# Sequence variants of a nanobody designed against a YHS domain-containing protein

The target is a YHS domain-containing protein from Paracoccus: MPIVLRLPLPCRSRLPMLAAVMLIGALPVLADDAMGGVDVVSLRDSGRLIEGKTAFSTQWKGRAWTFANEANRAAFESNPRAYAPGFGGNCPVALSEGRRQPGSPRFAVVVGGTLYFTSNGEARERMQSDPQPVLDRAGAAWGKGRR

The starting nanobody, numbered sequentially along its chain, is: QVQLQESGGGLVQPGGSLRLSCAASGFTFDIYYMYWVRQAPEKGLEWVSTISFLGGRAYYKDSVKGRFTVSRDNAKNTLYLQMNSLKPEDAAQYYCAKPKARGSRYPRNVSGIDYRGQGTQVTVSS

Folding the sequences together gives this model.
Amino acid sequence: MPIVLRLPLPCRSRLPMLAAVMLIGALPVLADDAMGGVDVVSLRDSGRLIEGKTAFSTQWKGRAWTFANEANRAAFESNPRAYAPGFGGNCPVALSEGRRQPGSPRFAVVVGGTLYFTSNGEARERMQSDPQPVLDRAGAAWGKGRR
Amino acid sequence: QVQLQESGGGLVQPGGSLRLSCAASGFTFDIYYMYWVRQAPEKGLEWVSTISFLGGRAYYKDSVKGRFTVSRDNAKNTLYLQMNSLKPEDAAQYYCAKPKARGSRYPRNVSGIDYRGQGTQVTVSS
């Protein structure tokens, strides 16, 4: 079975002995857990803000995503784009105003089945009450940066 | 502008207690693991404690485990360190620190610090 988490080091934990291929004289710099380790499945599906566990993780887009349980891990792995927060976790309100600013999971909102992180309570309220103009402008700003 | 401001240090007798606070601003506090580090005179920076972004995971240097408790209040953007049973070897300038990365696979490693405050002095003497 493949290991969902990153890897290095199967039963060969000594870099010099494995290194014929390893090639690396220093420990790799590991990326942060995606979204700070928040279980995005729990947040999107039930509104529960939970830290994931390292035992339940999967690799996607170069980051480890962690979950409260195996069911959530499997759900994410089967369709990561359904659960990953929109705009890479940046606040849609900030994006709609020309700024890239990470949102906070404490101010999460789900619109049309998509999870978004906003920067503060006021931004969350805008996304809850009148999201479409914000999303249209944020989407335009985000799409230009992705060409 | 990232700002971290520590407070709560002071002079205590061995066995005494202090509670340090760190007010954070200028960044999204509640998506970062936060760190306490300390520096005694003529010594390097020493890791003390780390707390996950929701406070569900806390890590301690072995010599302070059981005596120190790290906590956070994300609504107030504040990090705390409760220090009980203080010993002379705990005397140091204490800093709260924001890492470069939001989470950490190596929560006991101080090499990823981005910002720290001015610090607050803890002195333990009889």
């Amino acid at each position: 079975m493949p290991i969902v988490l990153r890897l290095p080091l199967p039963c060969r934990s000594r870099l010099p002995m494995l290194a014929a291929v390893m090639l690396i004289g220093a420990l790799p710099v590991l990326a942060d857990d995606a979204m700070g380790g928040v279980d995005v499945v729990s947040l999107r599906d039930s509104g529960r803000l939970i830290e994931g566990k390292t035992a339940f993780s999967t690799q996607w887009k170069g980051r480890a995503w962690t979950f409260a349980n195996e069911a959530n891990r499997a759900a994410f792995e089967s369709n990561p784009r359904a659960y990953a927060p929109g705009f890479g976790g940046n606040c849609p309100v900030a994006l709609s105003e020309g700024r890239r600013q990470p949102g906070s999971p404490r101010f999460a909102v789900v619109v049309g089945g998509t999870l978004y992180f906003t920067s503060n309570g006021e931004a969350r309220e805008r996304m809850q009450s009148d999201p479409q103009p914000v999303l249209d402008r944020a989407g335009a700003a985000w799409g230009k940066g992705r060409r | 502008q990232v700002q971290l401001q520590e407070s709560g240090g002071g002079l205590v007798q061995p066995g005494g207690s202090l509670r340090l606070s760190c007010a954070a601003s200028g960044f999204t506090f509640d998506i970062y693991y936060m760190y306490w580090v300390r520096q005694a005179p003529e010594k390097g920076l020493e890791w003390v404690s780390t707390i996950s972004f929701l406070g569900g995971r806390a890590y301690y240097k072995d010599s302070v485990k059981g005596r120190f408790t790290v906590s956070r209040d994300n609504a107030k953007n504040t990090l705390y360190l409760q220090m009980n049973s203080l010993k002379p070897e705990d005397a140091a300038q204490y800093y709260c620190a924001k890492p470069k990365a939001r989470g950490s696979r190596y929560p006991r490693n101080v090499s990823g610090i981005d910002y720290r405050g001015q610090g607050t002095q803890v002195t333990v003497s009889s």

Every structure described here, and every gain, loss or lack of change in binding, is a computational estimate rather than a measurement.

1. The p.Ala101Gly mutant is predicted to be a better binder than the starting design. In CDR3, Ala101 rests against target Asp32, which glycine only grazes. The binder shifts, its Ser104 gaining hydrogen bonds to target Asp32 and the Asp33 backbone, and its Thr28 to the backbone of target Pro102, while its Ile31 leaves target Ser104. Removing the methyl group may let the loop settle around the aspartates. The mutation is carried forward.

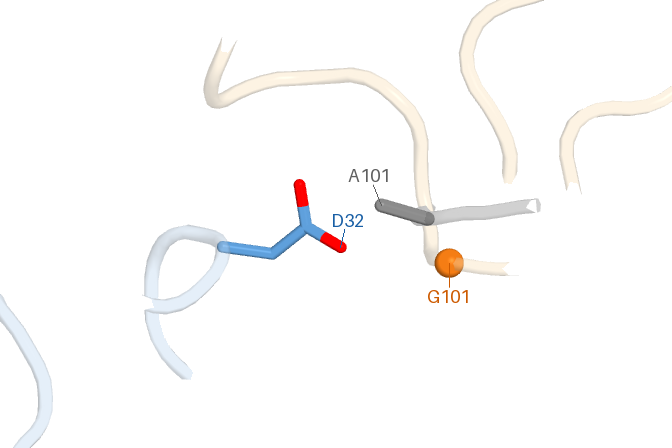
The p.Ala101Gly site and target Asp32, with the old side chain in gray, the new in orange and the target in blue. These views use one predicted model apiece and draw its polar contacts as dashes; some don't hold up in repeat predictions, and the text doesn't count them.

2. In the p.Arg105Tyr/p.Tyr106Trp mutant, the modelled interaction is much weaker than in the best design so far. Binder Arg105 lies along target Leu30, Ala31 and Asp32, hydrogen bonding at both ends of that stretch, whereas its CDR3 neighbour Tyr106 has no stable contact. The mutant cannot be placed reliably on the target, so its contacts are unknown and neither mutation can be blamed alone. Both are discarded.

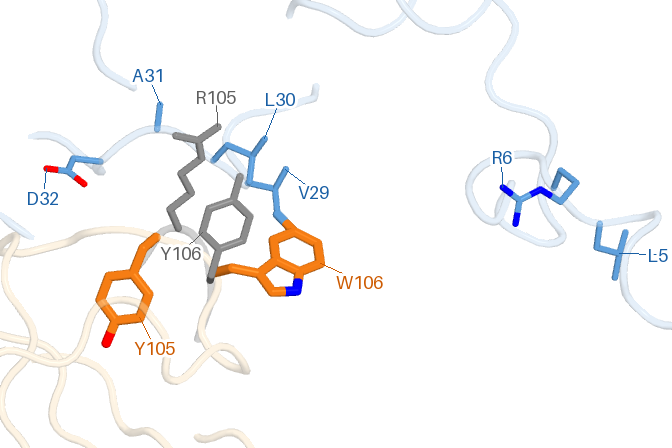
The p.Arg105Tyr/p.Tyr106Trp sites with target Val29, Leu30, Ala31 and Asp32.

3. Predicted binding after p.Phe53Leu remains comparable. In CDR2, Phe53 covers target Gly36, Gly37, Val38 and Glu51, and the smaller leucine retains Gly36 and Val38. As the binder moves, its Tyr33 engages target Asp33 and Gly36, while its Thr28 and Ile31 lose contacts along the target's Pro102 to Pro105 segment. These changes may offset one another, and the best design so far stands.

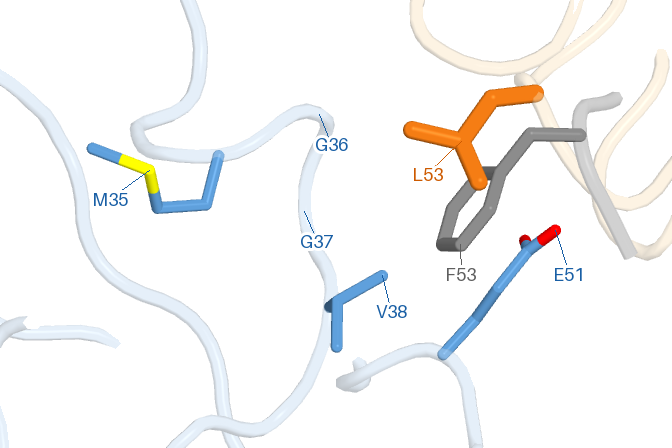
The p.Phe53Leu site with target Gly36, Gly37, Val38 and Glu51.

4. For the p.Arg105Trp mutant, binding is expected to deteriorate. Tryptophan finds no lasting contact to replace those of arginine with target Leu30, Ala31 and Asp32, and the binder changes position. A rigid, bulky ring probably cannot follow this target loop as a flexible chain does. Arginine is retained.

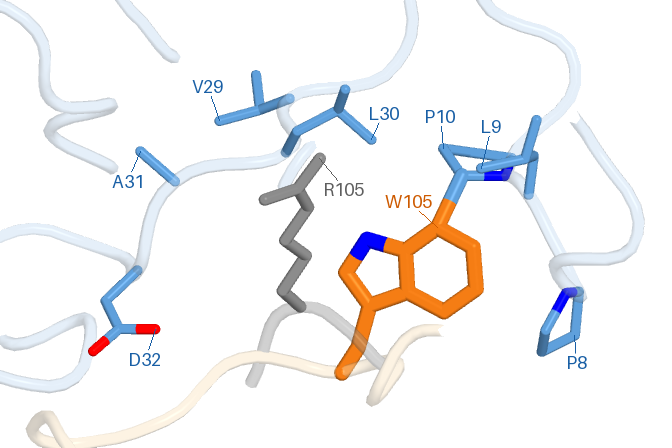
The p.Arg105Trp site with target Val29, Leu30, Ala31 and Asp32.

5. The p.Gly103Thr mutation compromises predicted affinity. The backbone of Gly103 in CDR3 hydrogen bonds to target Asp32; threonine instead bonds to the backbone of target Asp33 and touches Gly36. The binder shifts, and its Thr28 and Gly55 lose hydrogen bonds to target Pro102 and Glu51, respectively. Accommodating a branched side chain here seems to disturb the other binding loops, and the mutation is dropped.

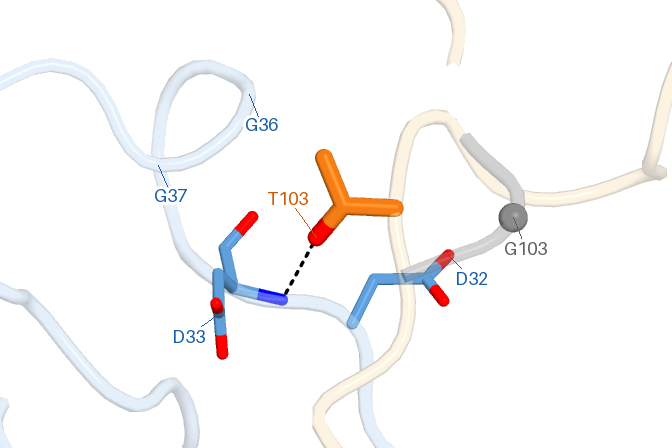
The p.Gly103Thr site with target Asp32, Asp33, Gly36 and Gly37.

6. In the calculations, p.Ile31Trp seems to hurt binding severely. Ile31 in CDR1 makes nonpolar contact with target Pro102 and Pro105. No dependable arrangement of the complex emerges with tryptophan, so it is only an inference that the indole is too large for the space beside these prolines. Isoleucine stays.

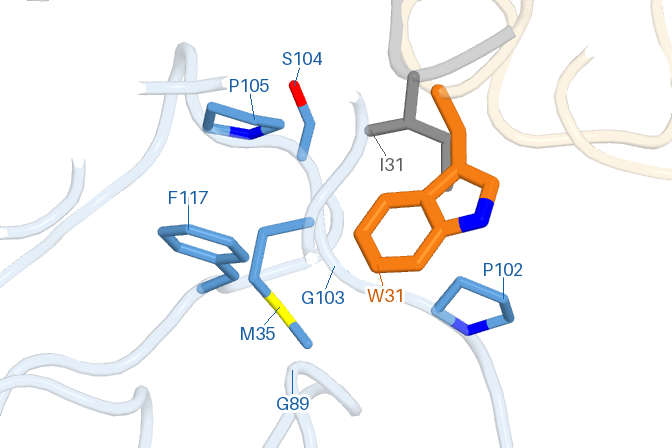
The p.Ile31Trp site with target Met35, Pro102, Gly103, Ser104 and Pro105.

7. As modelled, the p.Ile31Leu mutant looks like a worse binder than the best design so far. Leucine reaches target Pro105 but not Pro102. The binder also moves, breaking backbone hydrogen bonds from its Gly55 to target Glu51 and from its Arg105 to target Asp32. Because leucine and isoleucine are isomers, the result suggests that the position of the branch matters as well as size. The mutation is not kept.

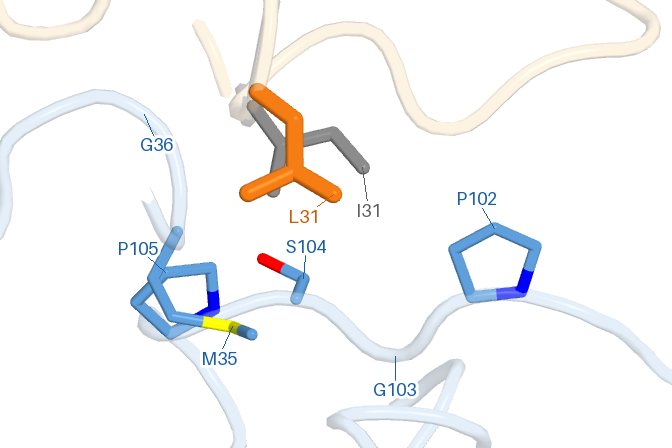
The p.Ile31Leu site with target Pro102, Gly103, Ser104 and Pro105.

8. In the p.Thr28Asn/p.Gly56Ala mutant, the computed interaction is strengthened. In CDR1, Asn28 preserves threonine's hydrogen bond to the backbone of target Pro102 but gives up contact with target Ser104. In CDR2, Ala56 keeps the backbone bond to target Glu51 and now also packs against that residue. Binder Arg57 gains a salt bridge to Glu51, while binder Ile31 leaves target Pro105. A closer fit around the glutamate could explain the gain, although neither mutation is tested alone. Both are carried forward.

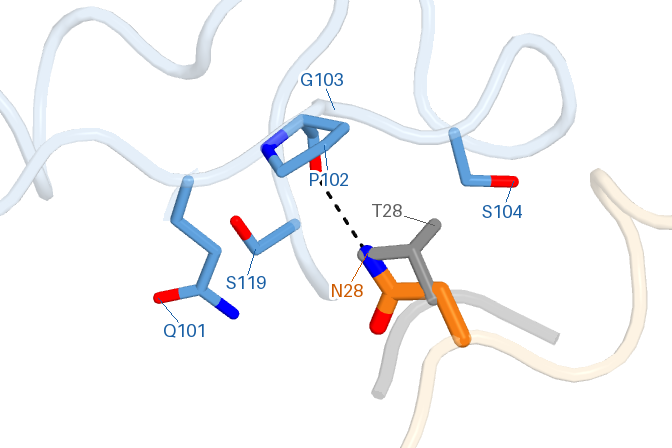
The p.Thr28Asn site with target Gln101, Pro102, Gly103 and Ser104.

9. Predicted binding improves after p.Ala58Ile/p.Asn109Ser. Neither position 58 in CDR2 nor position 109 in CDR3 touches the target consistently, before or after mutation. Elsewhere, binder Arg57 moves its salt bridge from target Glu51 to Asp33, and binder Arg105 picks up a hydrogen bond to the backbone of target Leu30. Direct contacts do not explain the result, which may reflect altered loop conformations. Both mutations join the best design so far.

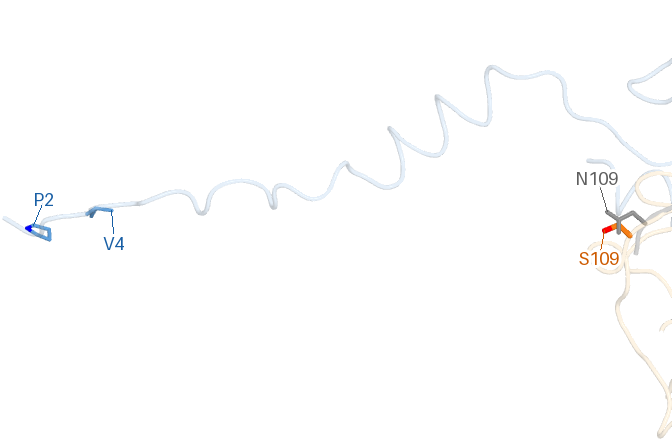
The p.Asn109Ser site with target Pro2 and Val4.

10. For the p.Asn28Val/p.Ser52Lys mutant, binding is expected to deteriorate sharply. Valine has no polar side chain to maintain the bond from Asn28 to target Pro102, and only brushes that region. In CDR2, Ser52 hydrogen bonds to target Glu51, but lysine, despite its complementary charge, bonds to the backbone of target Gly36 instead. Binder Gly55 also loses its bond to Glu51, and binder Arg57 its links to target Asp33 and Gly52. Lysine may be too long for this network, but either mutation could contribute, and both are rejected.

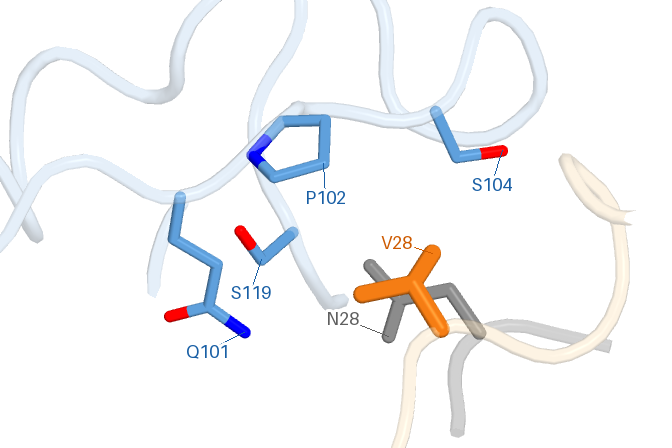
The p.Asn28Val site with target Gln101, Pro102, Ser104 and Ser119.

11. The p.Phe53Leu mutation, made again in the best design so far, greatly boosts predicted affinity. Whereas phenylalanine spreads over target Gly36, Gly37, Val38 and Glu51, leucine sits against Gly36 and its backbone hydrogen bonds to Glu51. The smaller side chain may let the main chain approach the glutamate. The same exchange is neutral in mutant 3, so its value appears to depend on the mutations adopted since. Leucine is carried forward.

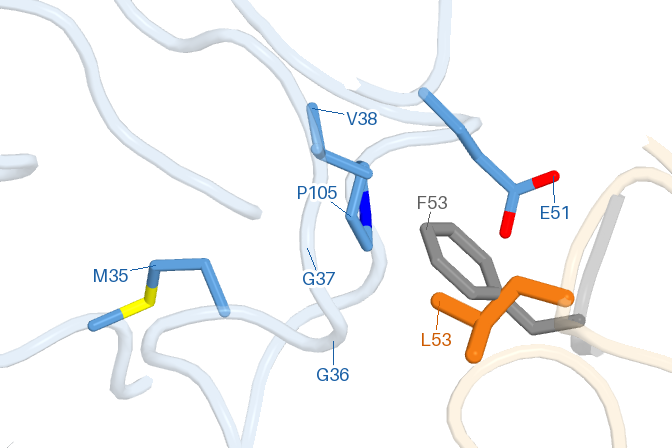
The p.Phe53Leu site with target Met35, Gly36, Gly37, Val38 and Glu51.

12. By computation, p.Arg105Asp seems to hurt binding. Aspartate keeps the backbone hydrogen bond to target Asp32 and lies against it, but loses arginine's contacts with target Leu30 and Ala31. The bond from framework Asn74 to target Arg106 also disappears. Shorter reach and repulsion between the neighbouring carboxylates are both plausible causes. The mutation is set aside.

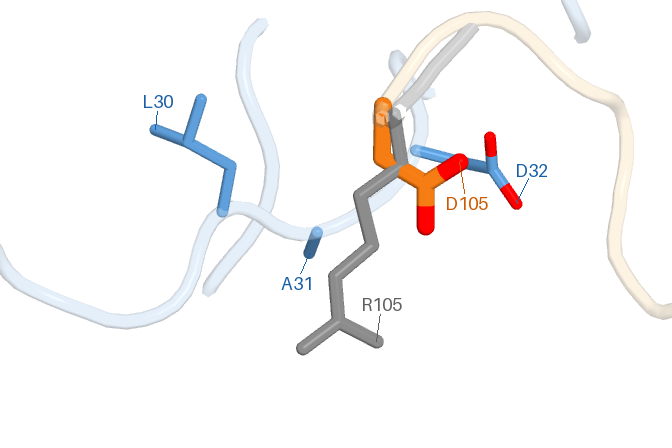
The p.Arg105Asp site with target Leu30, Ala31 and Asp32, the previous binder superimposed on the new pose.

13. The p.Gly103Asn/p.Ser104His mutant is predicted to be a far worse binder than the best design so far. Binder Gly103 and Ser104 both offer backbone hydrogen bonds to target Asp32, and the serine also bonds to Asp32 through its hydroxyl and to the backbone of target Asp33. Asparagine merely rests on Asp32, and histidine hardly reaches it. Backbone bonds from binder Leu53 to target Glu51 and binder Arg105 to Asp32 vanish too. Larger residues probably disrupt the close wrap of CDR3 around the carboxylate, though their separate effects are unresolved. Neither is kept.

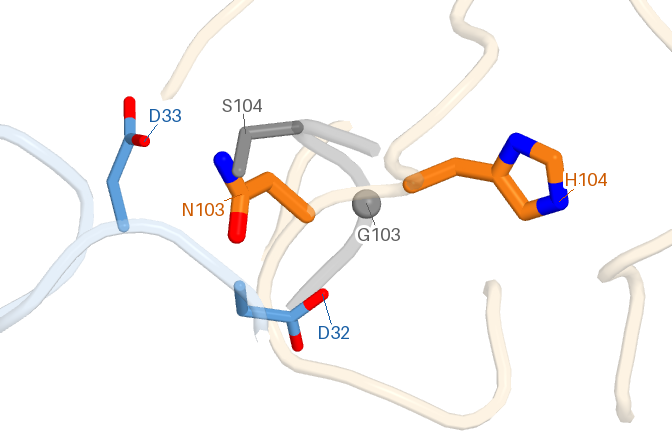
The p.Gly103Asn/p.Ser104His sites with target Asp32 and Asp33.

14. In the p.Arg105Met mutant, the modelled interaction is preserved. Methionine loses arginine's hydrogen bond to the backbone of target Leu30, yet lies along Leu30, Ala31 and Asp32 and maintains the main-chain bond to Asp32. Together with the tryptophan and aspartate results, this suggests that a long, flexible side chain matters more here than positive charge. With no clear gain, arginine remains.

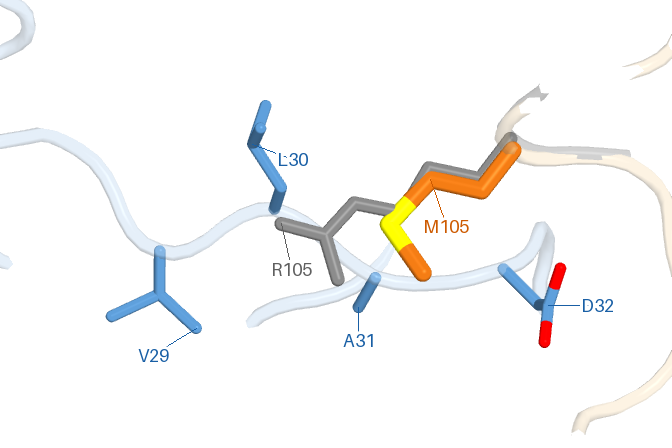
The p.Arg105Met site with target Val29, Leu30, Ala31 and Asp32.

15. Predicted binding after p.Ser104Lys deteriorates markedly. Lysine forms a salt bridge with target Asp33, but the serine's hydrogen bonds to target Asp32 and Asp33 are lost, as is the bridge from binder Arg57 to Asp33. The new charge pair apparently just replaces an existing one, at the cost of a closely fitted polar network. Serine is retained.

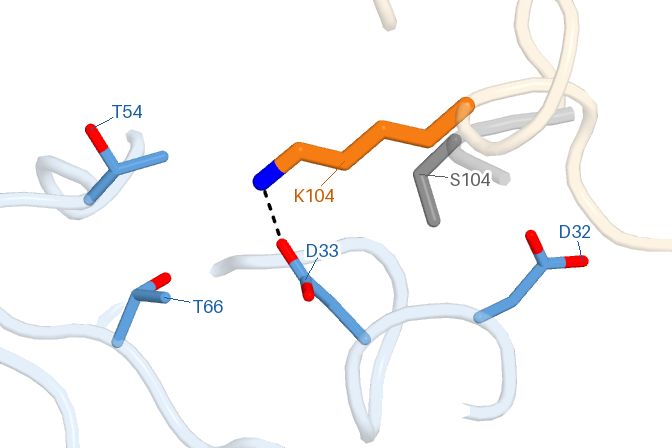
The p.Ser104Lys site with target Asp32, Asp33, Thr54 and Thr66.

16. For the p.Ala56Met mutant, binding is expected to persist essentially unchanged. Methionine extends the packing from target Glu51 to Ile50, and binder Arg57 gains a salt bridge to Glu51. However, binder residues 53 and 56 lose their backbone hydrogen bonds to that glutamate. The exchange seems roughly even, and alanine stays.

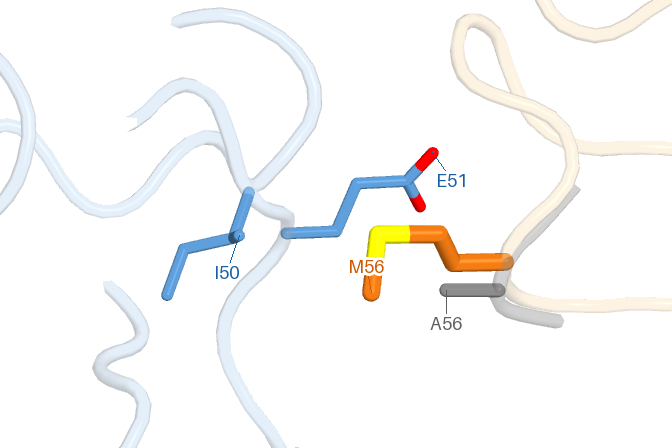
The p.Ala56Met site with target Ile50 and Glu51.

The best design overall is mutant 11, which carries p.Thr28Asn/p.Phe53Leu/p.Gly56Ala/p.Ala58Ile/p.Ala101Gly/p.Asn109Ser. It is predicted to bind far better than the starting design, and its interface is modelled with confidence.

Its sequence is: QVQLQESGGGLVQPGGSLRLSCAASGFNFDIYYMYWVRQAPEKGLEWVSTISLLGARIYYKDSVKGRFTVSRDNAKNTLYLQMNSLKPEDAAQYYCAKPKGRGSRYPRSVSGIDYRGQGTQVTVSS

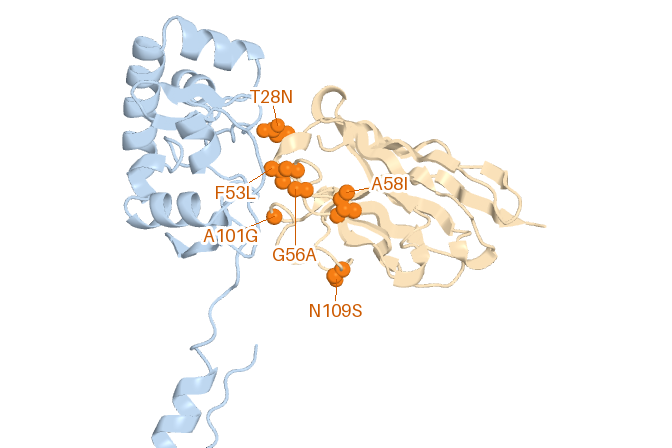
The whole final complex, with the target in pale blue, the binder in pale orange and side chains that differ from the start as orange spheres.

The predictions favor a binder that surrounds two acidic loop residues of the target, Asp32 and Glu51, with hydrogen bonds, largely from its backbone. CDR3 residues 102 to 105 hold Asp32 and fare best with glycine at 101 and 103, serine at 104, and a long, flexible arginine or methionine at 105. CDR2 residues 52 to 56 hold Glu51, with serine at 52, leucine at 53 in the final background, and alanine or methionine at 56. Alongside them, binder Leu54 covers target Leu49 and Ile50, and binder Arg57 pairs with target Asp33. In CDR1, the favored design has a hydrogen-bonding residue at 28 and isoleucine at 31 against target Pro102, while binder Asp30 pairs with target Arg106.

The predictions disfavor larger residues at binder positions 103 and 104, tryptophan or aspartate at 105, leucine or tryptophan at 31, and the combination of valine at 28 with lysine at 52. Although the site is acidic, both mutants that add a lysine fare poorly, which suggests that preserving the close hydrogen bonding matters more than adding positive charge.